Researcher: Which surface does this nanobody cover on its target, a sensor histidine kinase from Massilia sp. Root133? Here are the sequences, numbered sequentially along each chain rather than by an antibody scheme.

Target, possibly a single domain: MLALRIEAELLAGRTQGTHNHLNTRARYTLQQIDTTIRSVRQIINDLRPTVLDLGLSAAVEWQVNQFQRRTGIQCDIQDDHGEIALPDHCATAFFRILQESLTNIVRHANATRVKVELRLNGDWLSLTVTDNGCGLPPGGRSKYGSFGLVGIEERIVILGGTCTVFSEPGGGTTVTVSAPVIGGPEPVLSQEQEQGAGSAVI

Starting nanobody: EVQLVESGGGLVQAGGSLRLSCAASGSTFSRSAVGWYRQAPGKQRVVVASIDPAGVTDYSNSVKGRFTISRDNAKNTVYLQMNSLKPEDTAVYYCWLKTPGGEDYWGQGTQVTVSS

Modelled complex:
């Protein structure tokens, strides 16, 4: 895809101002290439992140480090849930919620510090993402300008959990999601010994 | 379907304390986020404090260190202990509940008045 984009960009450069019809065709081709690249990136982002093979705690640490390197925003982690085995769909949902929360901070908060907290209390896992940014205006809650918050709510509701947003103008934003994490079986490797005959279940 | 009934409001002098209570009907309380909002005269309703099913609490900056939210799942009740009250805390206080399905429920409100 990159090679095609380079050739189309060169053609657009060579035809600018001299061959208007060809230049128009070349720029249209660039636009189609860029649309395709965006579509492929979107499909990849909907897949389970491979970093989750290391567990949710490691994935969160990796994501926070990447965020800090990319943005220069100082980000602190507090993780006291330990290395608890989670169902894959729970771990994926919490990781995607973290990604959306961090994206919202970059887009809206003008923050200089972020805190990410991962806590287990009884059967409930919570993720809290706090920024010191500008906060949401009083009328700017879930209804209207917060597509990332809608996605966060949709993901946690599927887990039987709740999402709360605590924000004041000039006082930063805190997004807390919590869901019941029913102690699941050990990773699939350990289940096969009970079934014999190589049958895998679930 | 969830009904919320607040109690414990009233008139208190600056520096005093009040404890608000909110009883919830139904079976979803223990899985719900709960909290308190307030509305001062001529102003919009704003969040004061919340506590989620995992016990995570949040407070507005104006009440942090003075107010304490807690919940009793056996009684389907959320509490707000308000200490060191200021005239600026004068408002109608609303109990709020958000179900796991994302539905919001509100109480009718209780008046808190702090005189100087």
């Amino acid at each position: 895809m990159l090679a095609l984009r380079i050739e189309a960009e060169l053609l657009a450069g060579r035809t600018q101002g001299t061959h208007n019809h060809l230049n128009t065709r070349a720029r249209y081709t660039l636009q189609q290439i860029d649309t395709t690249i965006r579509s492929v990136r979107q499909i990849i982002n909907d897949l389970r992140p491979t970093v989750l093979d290391l567990g949710l705690s490691a994935a969160v640490e990796w994501q926070v480090n990447q965020f800090q390197r990319r943005t220069g925003i100082q980000c602190d982690i507090q993780d006291d849930h330990g290395e608890i085995a989670l169902p894959d769909h729970c771990a994926t949902a919490f990781f995607r919620i973290l990604q959306e929360s961090l994206t919202n901070i970059v887009r809206h908060a003008n923050a200089t510090r972020v805190k990410v907290e991962l806590r287990l209390n009884g059967d409930w896992l919570s993720l809290t993402v706090t920024d010191n940014g500008c906060g949401l205006p009083p009328g700017g809650r879930s209804k209207y300008g917060s597509f990332g918050l809608v996605g966060i709510e949709e993901r946690i509701v599927i887990l039987g959990g709740t999402c709360t947003v605590f924000s004041e103008p000039g006082g930063g934003t805190t997004v807390t999601v919590s869901a019941p994490v029913i102690g699941g079986p050990e990773p699939v490797l350990s289940q096969e010994q009970e079934q014999g005959a190589g049958s895998a279940v679930i | 379907e969830v009904q919320l009934v607040e109690s414990g409001g009233g008139l208190v002098q600056a520096g005093g304390s009040l404890r608000l209570s909110c009883a919830a009907s139904g079976s979803t309380f223990s899985r719900s986020a709960v909290g308190w909002y307030r509305q001062a005269p001529g102003k919009q309703r704003v969040v004061v404090a919340s506590i989620d099913p995992a016990g995570v609490t949040d407070y507005s900056n104006s009440v942090k260190g003075r107010f304490t939210i807690s919940r009793d799942n056996a009684k389907n009740t959320v509490y707000l202990q308000m200490n060191s009250l200021k005239p600026e805390d004068t408002a109608v206080y609303y109990c709020w509940l958000k179900t796991p399905g994302g539905e919001d429920y509100w109480g009718q409100g209780t008046q808190v008045t702090v005189s100087s």

Modeller: It covers a face of beta strands, bordered by helices and loops. All structures here are computed, and each verdict on binding comes from a predicted interface score rather than a measurement. Each round changes the incumbent, the best nanobody so far.

Researcher: What happens with p.Ala54Tyr + p.Gly55Arg + p.Gly101Ser?

Modeller: The set is predicted to be severely damaging. In CDR2, the Ala54 backbone hydrogen-bonds to target Asn121, which Gly55 skims; Gly101 in CDR3 grazes target Val157. The variant has no reliable pose. Two bulky side chains may crowd CDR2, but no single change can be blamed.

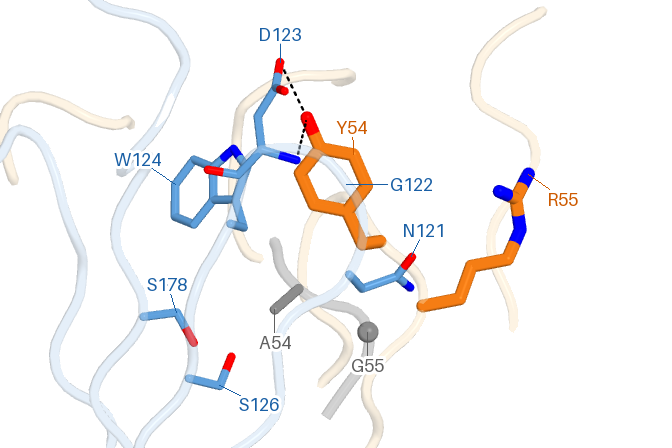
Changes p.Ala54Tyr + p.Gly55Arg near target Asn121 and Trp124, with old side chains gray, new ones orange and target residues blue. The close-ups each come from a single predicted structure, whose polar contacts are dashed; a bond that most other predictions lack is treated as absent in the text.

Researcher: And p.Pro53Tyr alone?

Modeller: It is far inferior by the score. Pro53 in CDR2 rests against target Trp124, whereas with tyrosine the complex cannot be placed confidently. Proline's compact ring probably supplies a fit and a loop shape that a large aromatic cannot.

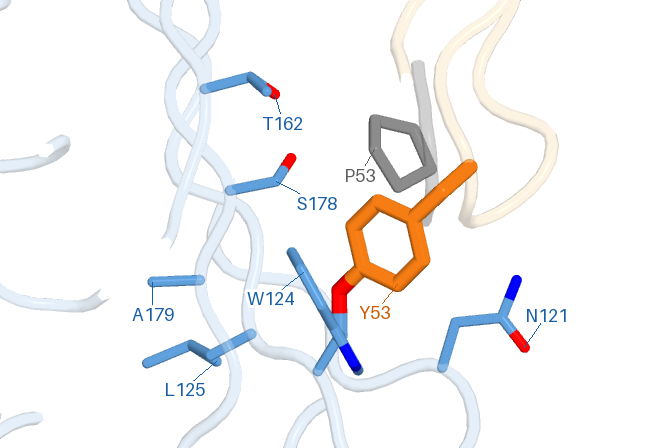
Change p.Pro53Tyr beside target Trp124, Thr162 and Ser178.

Researcher: What about p.Asp52Leu + p.Pro53Val + p.Asp58Thr, all in CDR2?

Modeller: Together they are predicted to be very harmful. Asp52 hydrogen-bonds to target Ser178, Pro53 meets target Trp124, and Asp58 lies against target Phe166. No dependable pose remains. Leucine's side chain cannot make that hydrogen bond, though this may be only part of the cost.

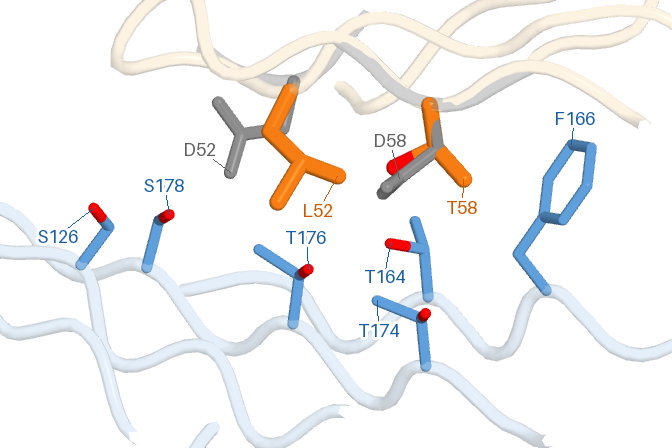
Changes p.Asp52Leu + p.Asp58Thr, laid onto the earlier pose, near target Ser178 and Phe166.

Researcher: How does p.Arg31Asp + p.Trp96Thr + p.Pro100Asp fare?

Modeller: This combination is predicted to be highly damaging. Arg31 in CDR1 leans on target Trp124. In CDR3, Trp96 contacts target Thr164, and Pro100 brushes target Val157 and Gly160 through Thr162. The variant's placement is uncertain. New negative charges may suit those uncharged patches poorly, but their effects aren't separated.

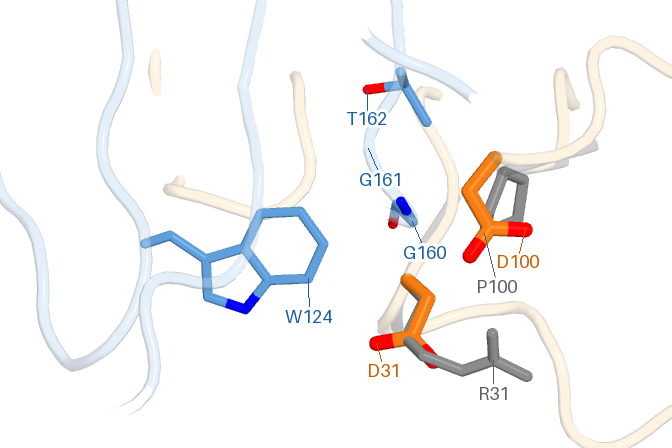
Changes p.Pro100Asp + p.Arg31Asp, laid onto the earlier pose, near target Trp124, Gly160 and Thr162.

Researcher: What does p.Pro100Ala + p.Gly101Arg do?

Modeller: The pair is predicted to be helpful and replaces the starting design as incumbent. Where Pro100 made only glancing contacts, alanine settles against target Gly160. Arg101 grazes target Val157, as glycine did. Alanine may let CDR3 sit closer, although the credit belongs to the pair.

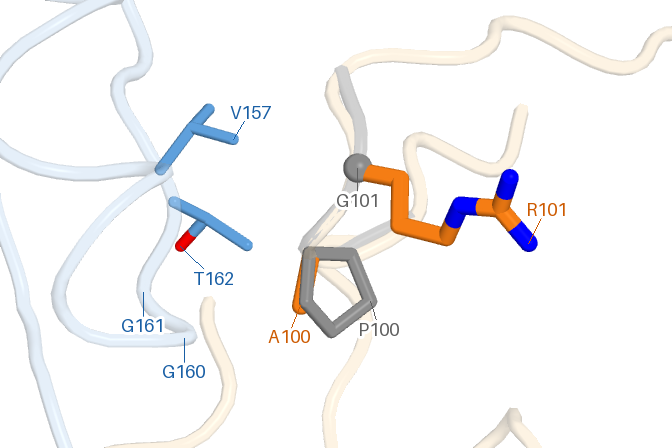
Changes p.Pro100Ala + p.Gly101Arg beside target Val157 and Gly160.

Researcher: With those carried forward, what about p.Asp52Asn?

Modeller: That is inferior by the score. The hydrogen bond moves from target Ser178 to target Ser126. Binder Pro53 loses its contact with target Thr162, while binder Arg31 gains one with target Pro185. Since the side chains are similar in size, I infer that aspartate's charge or bonding geometry positions CDR2 better.

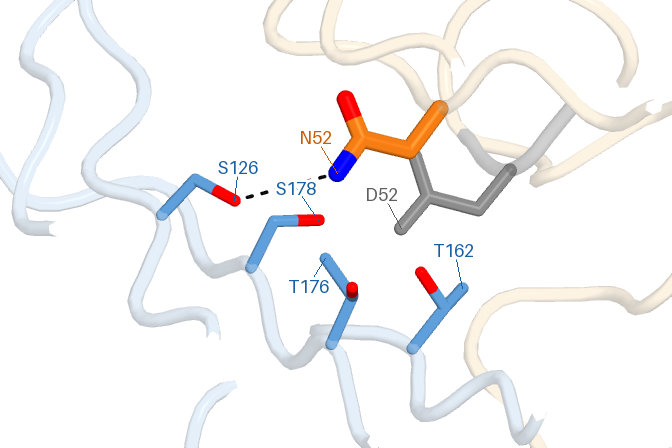
Change p.Asp52Asn near target Ser126 and Ser178.

Researcher: And p.Gly102Trp in CDR3?

Modeller: It is predicted to be strongly harmful. Glycine only skims target Glu153 and Val157; tryptophan presses against both, plus target Ile156 and Cys163. However, binder Lys98 loses its salt bridge to target Glu153. The bulky ring seems to gain packing at the expense of a more valuable charge pair.

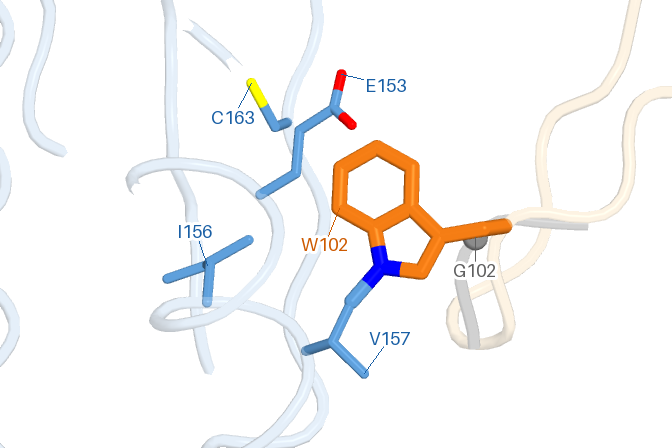
Change p.Gly102Trp among target Glu153, Ile156, Val157 and Cys163.

Researcher: How about p.Arg31Asn?

Modeller: This change is predicted to be damaging. In the incumbent, Arg31 only lightly touches target Trp124 and Thr162, and asparagine does the same. The contacts don't explain the loss.

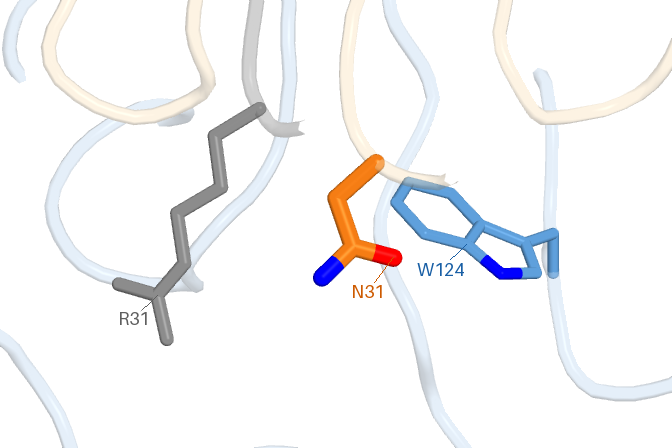
Change p.Arg31Asn beside target Trp124.

Researcher: What comes of p.Thr28Trp, also in CDR1?

Modeller: It is predicted to be harmless, with no real gain, so the incumbent stays. Neither side chain keeps a steady hold on the target, which probably explains why the bulk matters little. Elsewhere, framework Gln44 picks up a contact with target Pro138.

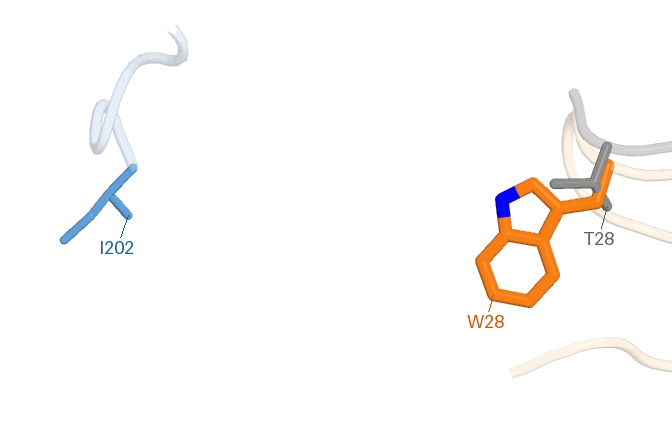
Change p.Thr28Trp, with target Ile202.

Researcher: What about p.Pro53Leu?

Modeller: Leucine is inferior by the score, though less drastically than tyrosine was against the starting design. It keeps proline's contacts with target Trp124 and Thr162 and adds target Gly161 and Ser178. Wider contact brings no benefit here, again suggesting that proline's compactness or rigidity matters.

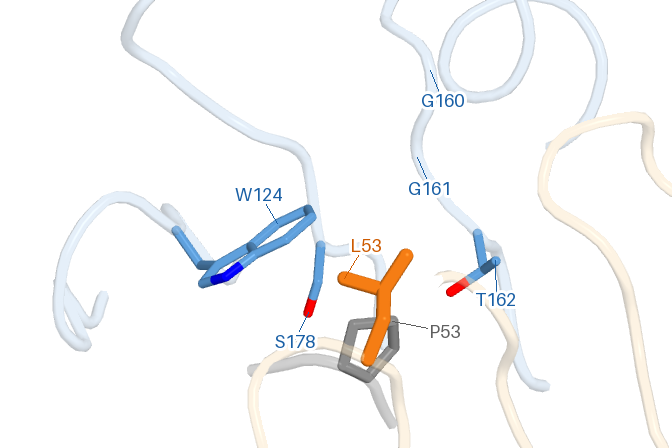
Change p.Pro53Leu among target Trp124, Gly161, Thr162 and Ser178.

Researcher: And p.Ala33Gly + p.Tyr59Leu?

Modeller: They are predicted to be very damaging together. Ala33 in CDR1 sits against target Thr162, whereas glycine merely grazes it and target Thr164. Position 59 in CDR2 skims target Phe166 either way, and binder Trp96 gains packing on target Thr164. Losing the methyl may loosen the fit, or losing tyrosine may unsettle the nanobody itself.

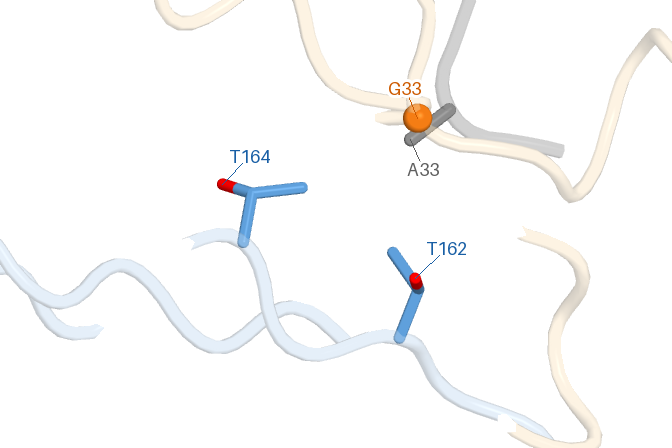
Change p.Ala33Gly beside target Thr162 and Thr164.

Researcher: What is the effect of p.Lys98Asn in CDR3?

Modeller: It is predicted to be harmful. Lysine's salt bridge with target Glu153 gives way to faint contacts with target Arg141, Thr162 and Cys163. Asparagine is shorter and neutral, so this supports the inference that the charge pair matters.

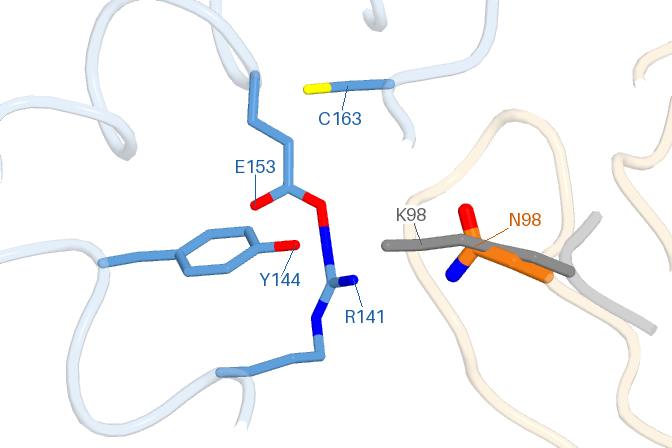
Change p.Lys98Asn near target Arg141, Tyr144, Glu153 and Cys163.

Researcher: How does p.Gly55Asn + p.Trp96Thr compare?

Modeller: The pair is predicted to be tolerated, about level with the incumbent, and isn't kept. Asn55 brushes target Asn121 as glycine did. Thr96 gives up tryptophan's light touch on target Thr164, while framework Gln44 meets target Pro138. Trp96 therefore looks dispensable in this setting, and may not have caused the earlier large loss involving it.

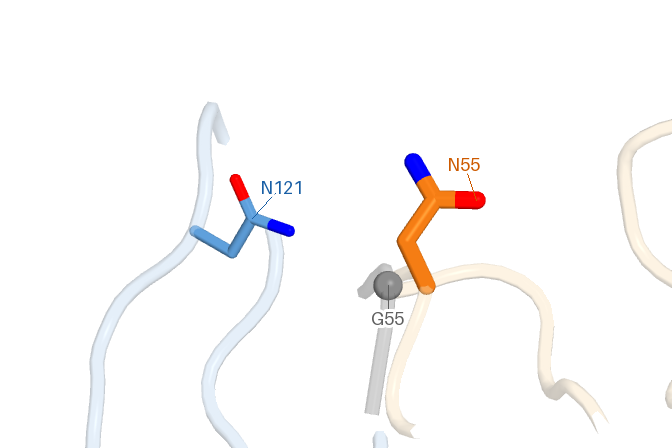
Change p.Gly55Asn beside target Asn121.

Researcher: What about p.Asp58Gln?

Modeller: It is superior by the score and becomes the incumbent. Both side chains lie against target Phe166, so the contacts alone don't explain the gain. A longer, neutral amide plausibly suits an aromatic neighbour better than a carboxylate does.

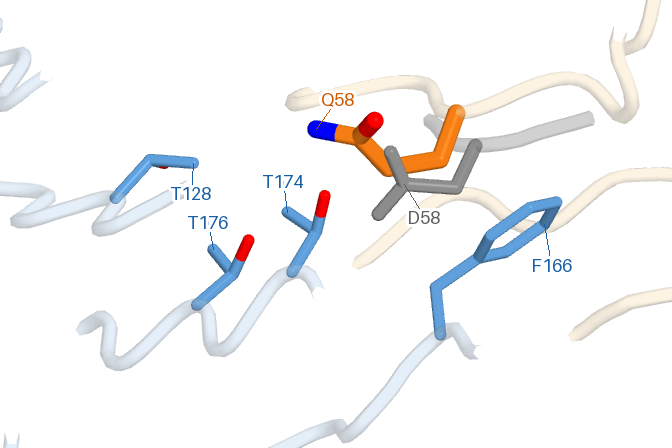
Change p.Asp58Gln near target Phe166 and Thr174.

Researcher: On that background, what does p.Gly102Ala do?

Modeller: Alanine is predicted to be advantageous and is carried forward. Glycine's slight contact with target Glu153 becomes proper packing. Considering tryptophan's result, this spot seems to have room for a methyl group, but not for a large ring beside the Lys98 salt bridge.

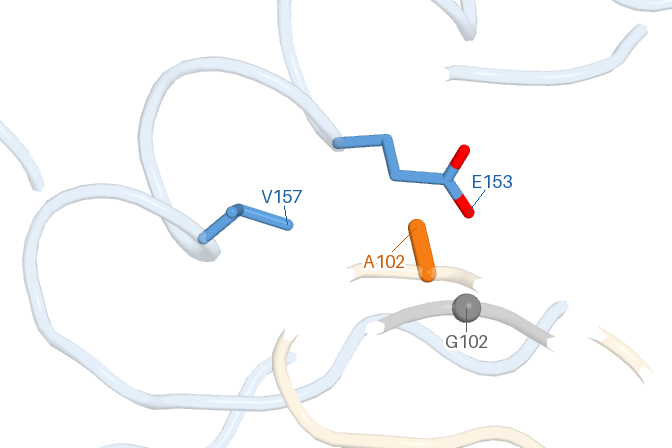
Change p.Gly102Ala beside target Glu153 and Val157.

Researcher: And p.Arg31Thr + p.Thr57Ile + p.Asp104Glu?

Modeller: The set is predicted to be helpful and becomes the incumbent. Arg31 skims target Trp124, Gly160, Thr162 and Pro180, whereas threonine nestles against that tryptophan. Position 57 in CDR2 has no lasting target contact either way. In CDR3, Glu104 retains aspartate's salt bridge to target Arg141. Threonine's methyl may pack in a way asparagine could not, but none of these changes is isolated.

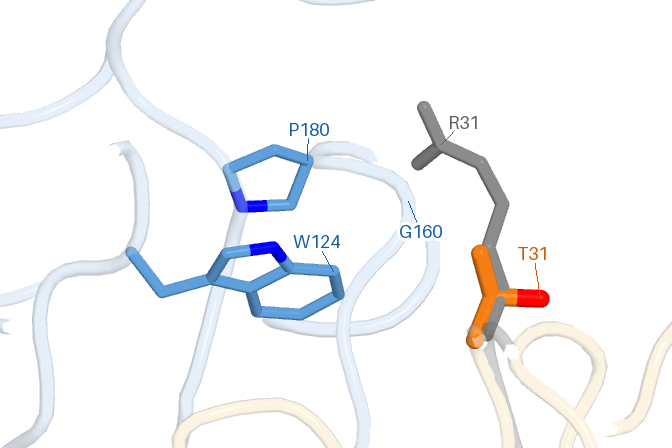
Change p.Arg31Thr near target Trp124, Gly160 and Pro180.

Researcher: Which design comes out best overall?

Modeller: That incumbent, which is far superior to the start by the score and has a confidently predicted interface. It carries p.Arg31Thr + p.Thr57Ile + p.Asp58Gln + p.Pro100Ala + p.Gly101Arg + p.Gly102Ala + p.Asp104Glu.

Final nanobody: EVQLVESGGGLVQAGGSLRLSCAASGSTFSTSAVGWYRQAPGKQRVVVASIDPAGVIQYSNSVKGRFTISRDNAKNTVYLQMNSLKPEDTAVYYCWLKTARAEEYWGQGTQVTVSS

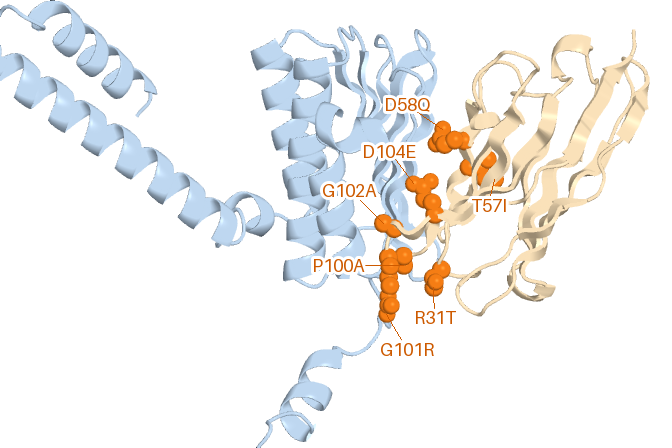
The final complex, with the target pale blue, the binder pale orange and side chains that differ from the start as orange spheres.

Researcher: So what does this target want from a binder?

Modeller: The predictions favor compact side chains around target Trp124 and Thr162, especially binder Pro53, with Thr31 and Ala54 also meeting the tryptophan. Nearby, they favor Asp52 hydrogen-bonding to target Ser178. Around target Phe166 they prefer neutral Gln58 to aspartate, alongside framework Val47 and Ser60. The backbones of binder Ala54 and Asn61 bond to target Asn121 and Glu168, respectively.

In CDR3, they favor a long, positive side chain at 98. Lys98 pairs with target Glu153 and hydrogen-bonds to target Tyr144 and the backbone of target Cys163. It also lies near the like charge of target Arg141, which pairs with acidic binder residue 104. Small Ala102 packs on target Glu153.

The predictions argue against bulk at binder positions 53 and 102, and against asparagine at 31, 52 or 98. Extra contact appears worthwhile only when it preserves the loop fit and charge pairs already there.